The binder, a nanobody, covered a patch of β-strands and neighboring loops on a quercetin dioxygenase-like cupin family protein from Bacteroidota. Nonpolar side chains lay along the strands, with charged and polar groups around them. All structures and binding effects described here were predicted by computation rather than measured.

Target sequence: MKQSKEFLLHKEIAVETVGNGVTRQIFGYNSQILLAKITFEKGSIGDVHQHPHVQTSYIESGKFEVMINNSKQILEKGDGFFVPGDTDHGVVCLEAGVIIDTFTPAREDFLK

Starting binder sequence: EVQLVESGGGLVQAGGSLRLSCVASGIAVKDEVLAWYRQPPGNERDWVATIYQDITAYADSVKGRFTVSRDNAKNTLYLQMNSLEPEDTATYYCWDQWNRIWGQGTLVTVSS

Predicted complex (target, then binder):
Amino acid sequence: MKQSKEFLLHKEIAVETVGNGVTRQIFGYNSQILLAKITFEKGSIGDVHQHPHVQTSYIESGKFEVMINNSKQILEKGDGFFVPGDTDHGVVCLEAGVIIDTFTPAREDFLK
Amino acid sequence: EVQLVESGGGLVQAGGSLRLSCVASGIAVKDEVLAWYRQPPGNERDWVATIYQDITAYADSVKGRFTVSRDNAKNTLYLQMNSLEPEDTATYYCWDQWNRIWGQGTLVTVSS
Repeated sequence: MKQSKEFLLHKEIAVETVGNGVTRQIFGYNSQILLAKITFEKGSIGDVHQHPHVQTSYIESGKFEVMINNSKQILEKGDGFFVPGDTDHGVVCLEAGVIIDTFTPAREDFLK
Repeated sequence: EVQLVESGGGLVQAGGSLRLSCVASGIAVKDEVLAWYRQPPGNERDWVATIYQDITAYADSVKGRFTVSRDNAKNTLYLQMNSLEPEDTATYYCWDQWNRIWGQGTLVTVSS
């Protein structure tokens, strides 16, 4: 599927387990862009990794320590972060919460 | 240079207990996001437990049986494993998220 619906109701979107204590819901997308909602339990880890997609992220709730390259920052509700393409990044969930991730181009690996 | 060295693995009967150690050098364990992972024979590495500051978290499969802890004076991470089951058979690794360093691993075999 190459494009989402125009209106995306969270109760109708599948919740996918993507790690221990980490779930993902895929919201709007086409080939150019994808938005995902990532829910973390306290203590869960987003492993340090990289991808060619440019990512911008927003902390909807909770508290996270985020590493980008070798720089670390504690972020909380209302904060955001930006990851250029091919840049190492990872997170540790300090207080249970939600991160909104947007990618360009779309993370097609999420759509399989 | 950061190094992590696991020890304490061995053969144990089902229902038994074992304590793993991970001695760190080049970092202070009190300041790091540290985790235990395990790799069952023929499988990928699975997350077991994380410790950071006053936060501990566990995979569902080990909750109530395993306890992660640290001794800052000895610069050592521990995994206390109780009520061991054959499914706990694996090579156990310690992991430092921010330095992206694995230990060499220690083999745990649980016989029925």

Numbering ran sequentially along each chain. From the binder's CDR3 loop, W98 lay across target E65, M67, K72 and V92, while R100 paired with target D88. In CDR2, Y52 met target E65 and L94, I55 met K42 and L94, and A57 rested on G43. V33 in CDR1 touched target V92, and framework W47 touched target N20. Each round tested a substitution in the best design so far, called the parent sequence.

## Round 1: Y52W

Carrying Y52W in CDR2, the binder was predicted to bind less well than the parent sequence. The tyrosine had hydrogen-bonded to target E65 and leaned against L94. Tryptophan is bulkier and lacks the hydroxyl, but the variant could not be placed reliably on the target, so the cause remained uncertain.

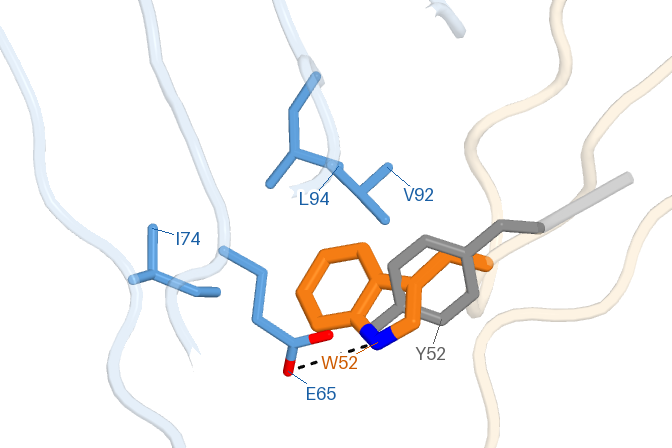
Y52W near target E65, V92 and L94, with the old side chain gray, the new one orange and target residues blue. The close-ups each come from a single predicted structure, whose polar contacts are dashed; the discussion ignores those that don't recur across predictions.

## Round 2: A57R

With A57R in CDR2, predicted affinity rose. Alanine had reached only target G43. Arginine also lay along S44, formed a salt bridge with E41 and hydrogen-bonded to the backbone of K42. Its length and positive charge apparently suited this acidic loop edge. A57R entered the parent sequence.

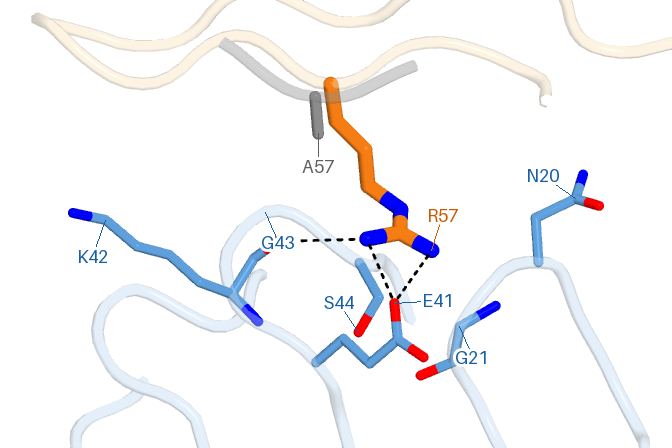
A57R beside target E41, K42, G43 and S44.

## Round 3: W98Y

When W98Y in CDR3 was compared with the parent sequence, the predicted advantage went to the parent. Tryptophan had spanned target V48, E65, M67, K72 and the G90–V92 strand. Tyrosine kept M67 and K72 and hydrogen-bonded to E65, but that bond evidently could not repay the lost nonpolar coverage.

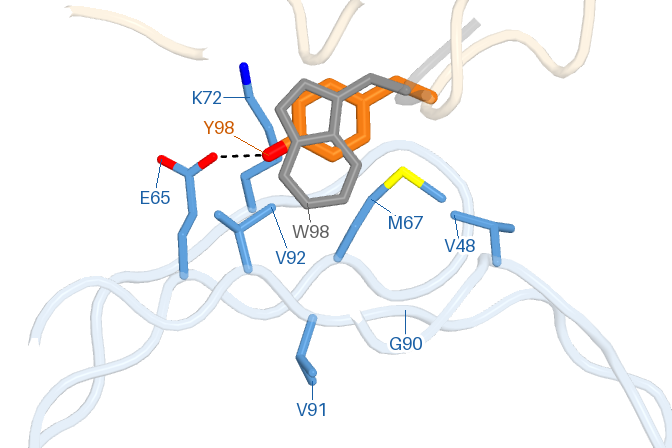
W98Y with target E65, M67, K72 and V92.

## Round 4: W98R

Predicted affinity was reduced after W98R. Of the surface under the tryptophan, arginine retained only target M67, and it formed no salt bridge with nearby E65. A flexible, charged chain seemed a poor replacement for a broad ring.

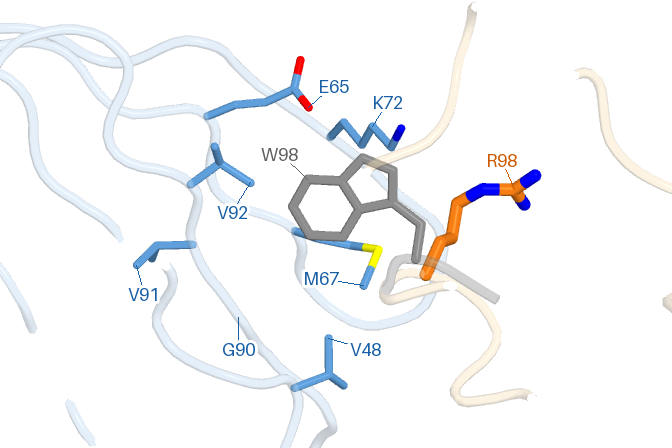
W98R with target E65, M67 and V92.

## Round 5: Q97H

For Q97H in CDR3, the computed verdict was improved binding. Glutamine had touched target V48 and hydrogen-bonded to the backbone of V91. Histidine preserved that bond while settling against I45 and D47 instead. A compact, polar ring plausibly fitted this mixed surface better. Q97H joined A57R in the parent sequence.

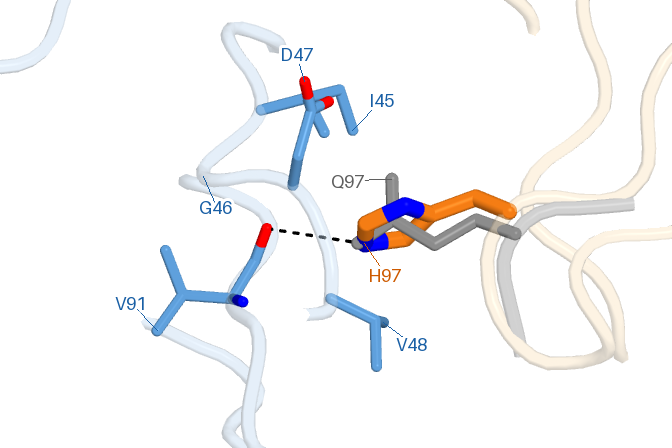
Q97H among target I45, D47, V48 and V91.

## Round 6: R100L

The computed effect of R100L in CDR3 was negative for binding. Arginine had rested on target V48 and formed a salt bridge with D88. Leucine kept the V48 contact but offered nothing polar to the aspartate, which may explain the decline.

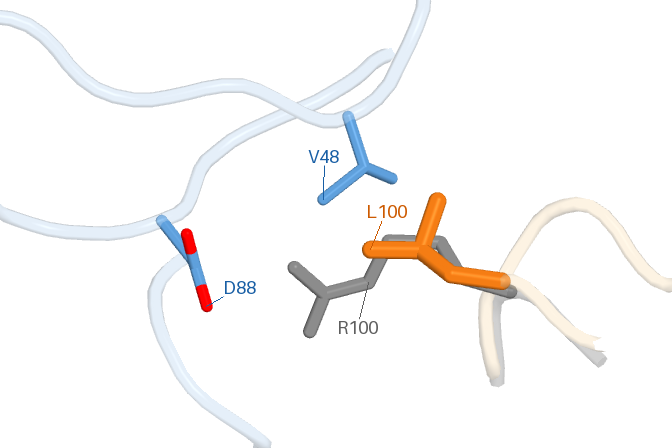
R100L beside target V48 and D88.

## Round 7: R100W

Carrying R100W, the binder was likewise impaired in predicted binding. Tryptophan gave up both target V48 and D88 and lay against D47 instead. A larger hydrophobic group thus appeared no better suited to these acidic loops than leucine.

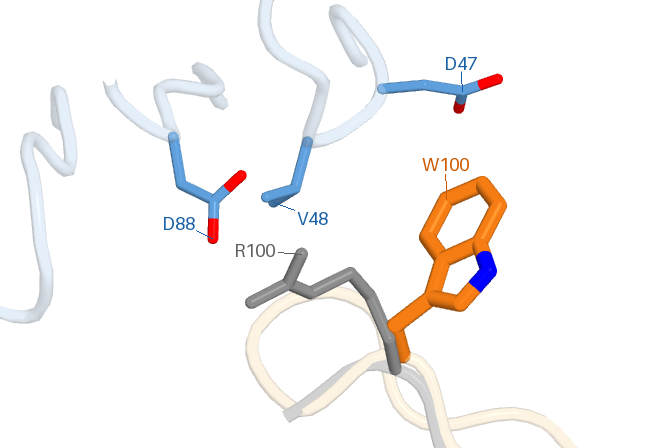
R100W with target D47, V48 and D88.

## Round 8: R57T

With R57T, predicted affinity fell sharply. In this parent, arginine hydrogen-bonded to target N20 as well as engaging E41, the K42 backbone, G43 and S44. Threonine touched only G43, and binder H97 lost its bond to target V91. Although polar, threonine was presumably too short to reach the arginine's partners.

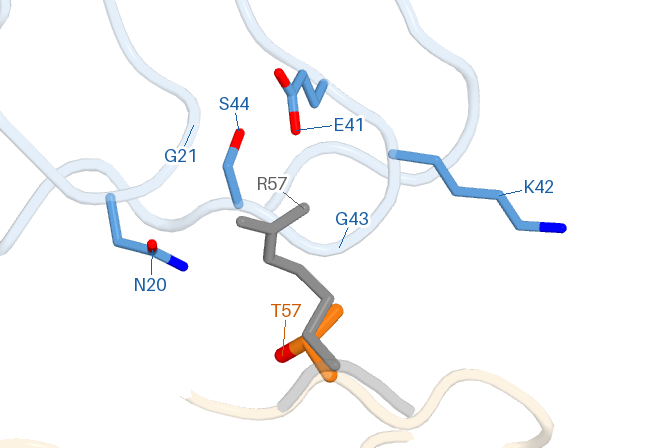
R57T near target N20, E41, K42 and G43.

## Round 9: H97W

Between H97W and the parent sequence, the prediction favored the parent. Tryptophan spread over target I45, V48, M67 and G90–V92, but lacked histidine's backbone hydrogen bond. Neighboring binder W98 also left target E65, V91 and V92 for N70 and S71. The added bulk seemed to displace a ring that had been well seated.

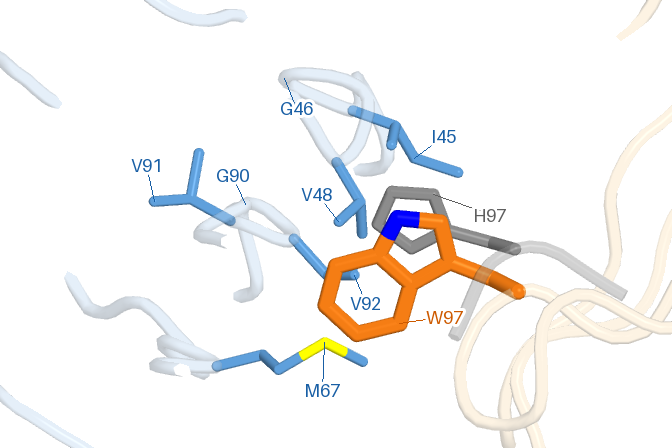
H97W among target I45, V48, M67, V91 and V92.

## Round 10: R57L

Predicted affinity was greatly reduced after R57L. No trustworthy arrangement of the complex emerged, so the new contacts could not be read. Leucine, however, can supply neither the salt bridge to target E41 nor the side-chain hydrogen bonds that arginine had made.

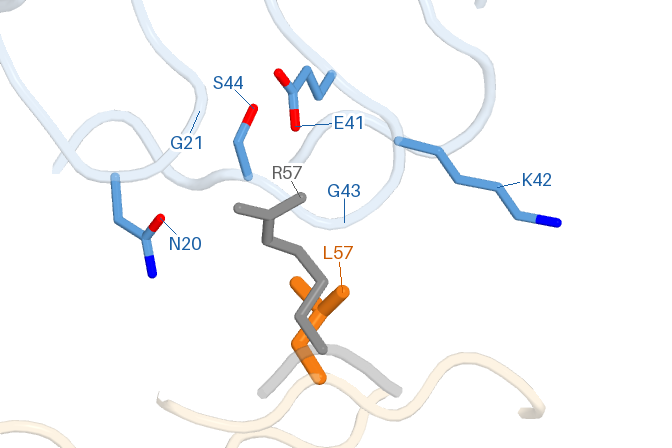
R57L near target N20, E41 and K42.

## Round 11: R57A

For R57A, the computed verdict was much worse binding. Restoring the original alanine left only target G43 in contact, and the bond between binder H97 and target V91 disappeared. This reversal supported round 2 and suggested that the arginine also steadied more distant contacts.

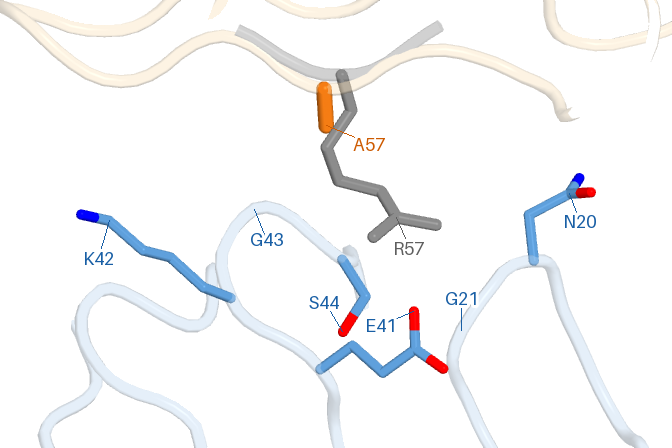
R57A near target E41, G43 and S44.

## Round 12: W98L

The computed effect of W98L was strongly negative. Leucine held on to target M67 but no longer covered E65, K72 or G90–V92, and binder H97 again lost its backbone bond. Hydrophobicity alone appeared insufficient without the area of the tryptophan ring.

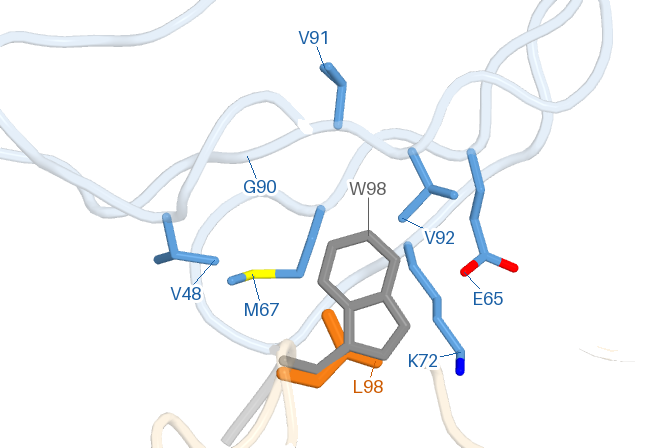
W98L with target M67, K72 and V92.

## Round 13: W98S

Carrying W98S, the binder was predicted to bind far less well than the parent sequence. Serine hydrogen-bonded to target K72 but left the nonpolar patch bare, while binder H97 slipped from target D47 and V91 toward V48. As with tyrosine, a new polar bond apparently could not offset lost packing.

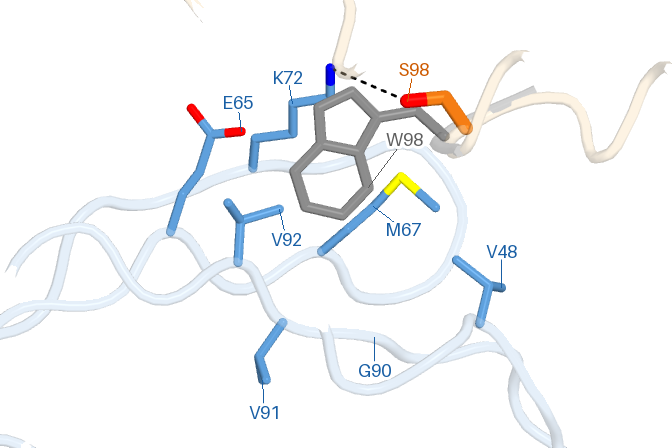
W98S with target M67, K72 and V92.

## Round 14: W98N

With W98N, predicted affinity again fell steeply. Asparagine touched only target M67, and binder H97 lost its bond to target V91. The small amide probably had too little surface to cover the strands or support its neighbor.

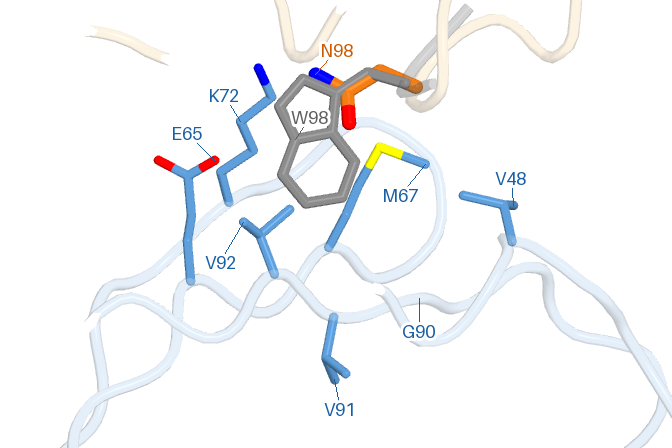
W98N with target E65, M67 and V92.

## Round 15: Y52N

Y52N and the parent sequence were roughly tied in predicted binding, and the parent was retained. Asparagine lacked tyrosine's hydrogen bond to target E65 and only grazed V92 and L94. The bond from binder H97 to target V91 was also lost, although binder W98 gained target V48. The contacts did not explain the tie, but tyrosine was evidently replaceable.

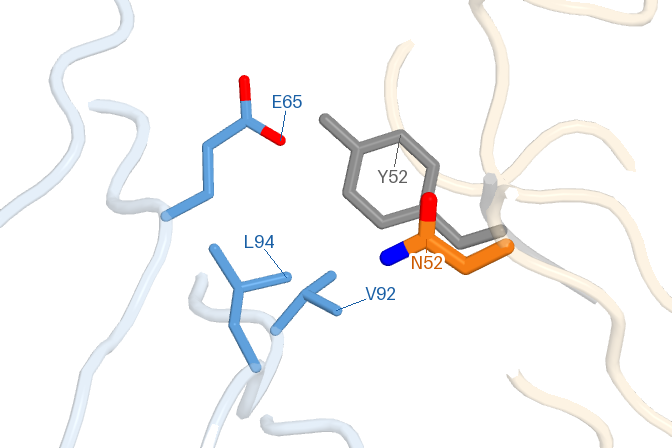
Y52N beside target E65, V92 and L94.

## Round 16: R100H

Predicted affinity was essentially unchanged after R100H, which was not carried forward. Histidine merely brushed target V48 and made no salt bridge with D88, so that bridge was not indispensable. Its polarity may have suited the site better than leucine or tryptophan had, or added contacts by binder R57 and W95 may have compensated.

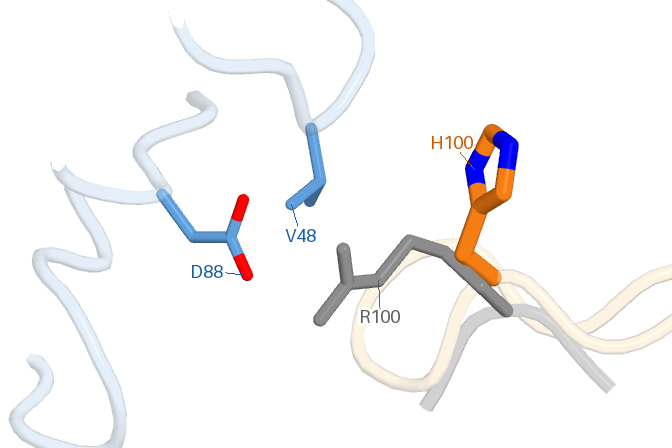
R100H beside target V48 and D88.

## Round 17: V33Q

For V33Q in CDR1, the computed verdict was much worse binding. Glutamine still touched target V92, as valine had, but binder H97 lost its bond to target V91. That loss had been tolerated in round 15, so the contacts gave an incomplete explanation. A longer, polar side chain may have fitted poorly against the nonpolar valine.

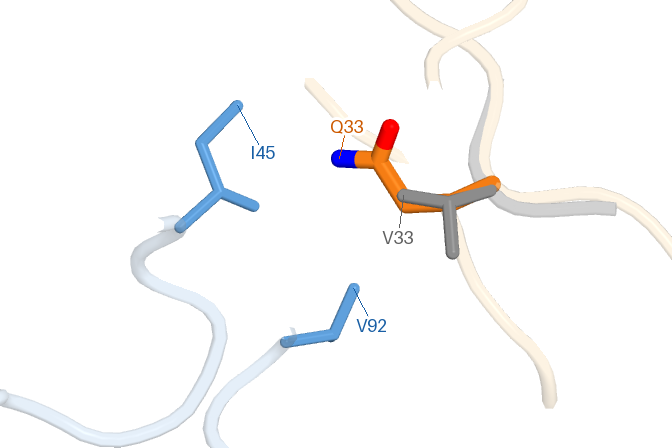
V33Q beside target I45 and V92.

## Round 18: W98R

Computed in the parent sequence that now contained H97, W98R was strongly negative for binding. As in round 4, arginine retained only target M67. Binder H97 also lost target D47 and V91, and a new hydrogen bond from the backbone of binder D31 to target K72 evidently did not make up the difference.

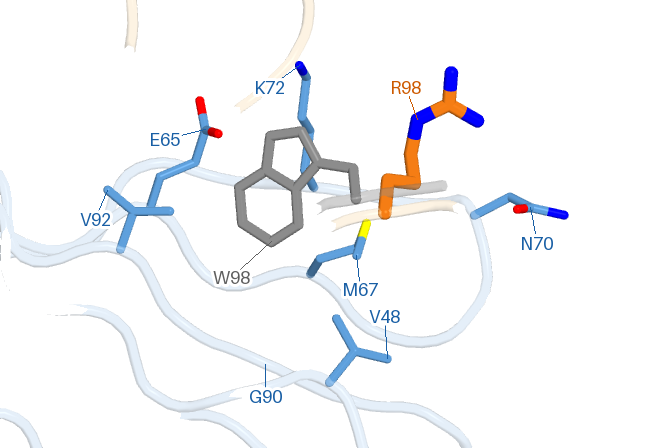
W98R with target M67, K72 and V92.

## Round 19: R100K

Carrying R100K, the binder was about equal to the parent sequence in predicted binding. Lysine reproduced both the contact with target V48 and the salt bridge with D88, as befits another long, positively charged side chain. The parent kept its arginine.

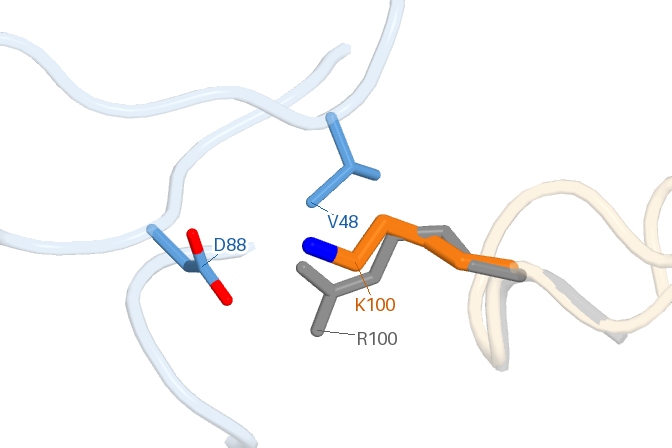
R100K beside target V48 and D88.

## The resulting design

The best design overall was A57R/Q97H. It was predicted to bind far better than the starting nanobody, although its modeled interface was only moderately certain.

Final binder sequence: EVQLVESGGGLVQAGGSLRLSCVASGIAVKDEVLAWYRQPPGNERDWVATIYQDITRYADSVKGRFTVSRDNAKNTLYLQMNSLEPEDTATYYCWDHWNRIWGQGTLVTVSS

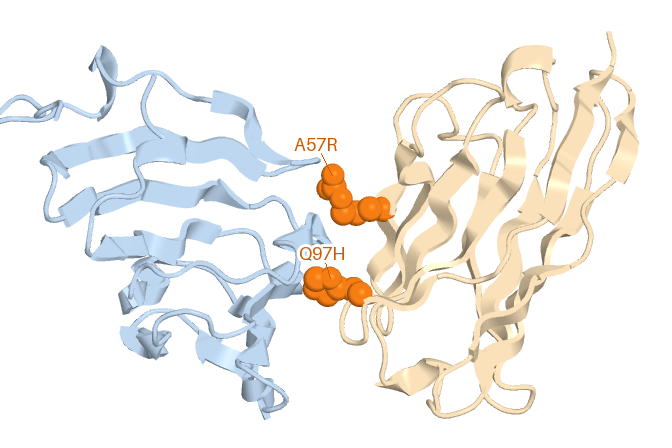
The final complex, with the target pale blue, the binder pale orange and the side chains of A57R/Q97H as orange spheres.

The predictions favored an interface carried chiefly by binder positions 57, 97 and 98. At 57, they favored a long, positively charged hydrogen-bond donor, arginine, able to reach target E41, N20 and the K42 backbone; short or nonpolar replacements were very costly. At 98, they favored tryptophan's broad ring across target M67 and G90–V92, and no smaller or charged alternative matched it. At 97, they favored a compact polar ring, histidine, which met target I45 and D47 and bonded to the V91 backbone without crowding its neighbor.

Around this core, the predictions preferred small, nonpolar valine to glutamine at binder position 33, opposite target V92. Position 100, near target D88, accepted arginine, lysine or histidine but not leucine or tryptophan, and position 52 accepted tyrosine or asparagine but not tryptophan. Overall, the predictions favored covering the nonpolar strands and meeting the acidic loops with polar, basic groups, and they argued against adding hydrophobic bulk elsewhere or trading the central tryptophan's packing for a hydrogen bond.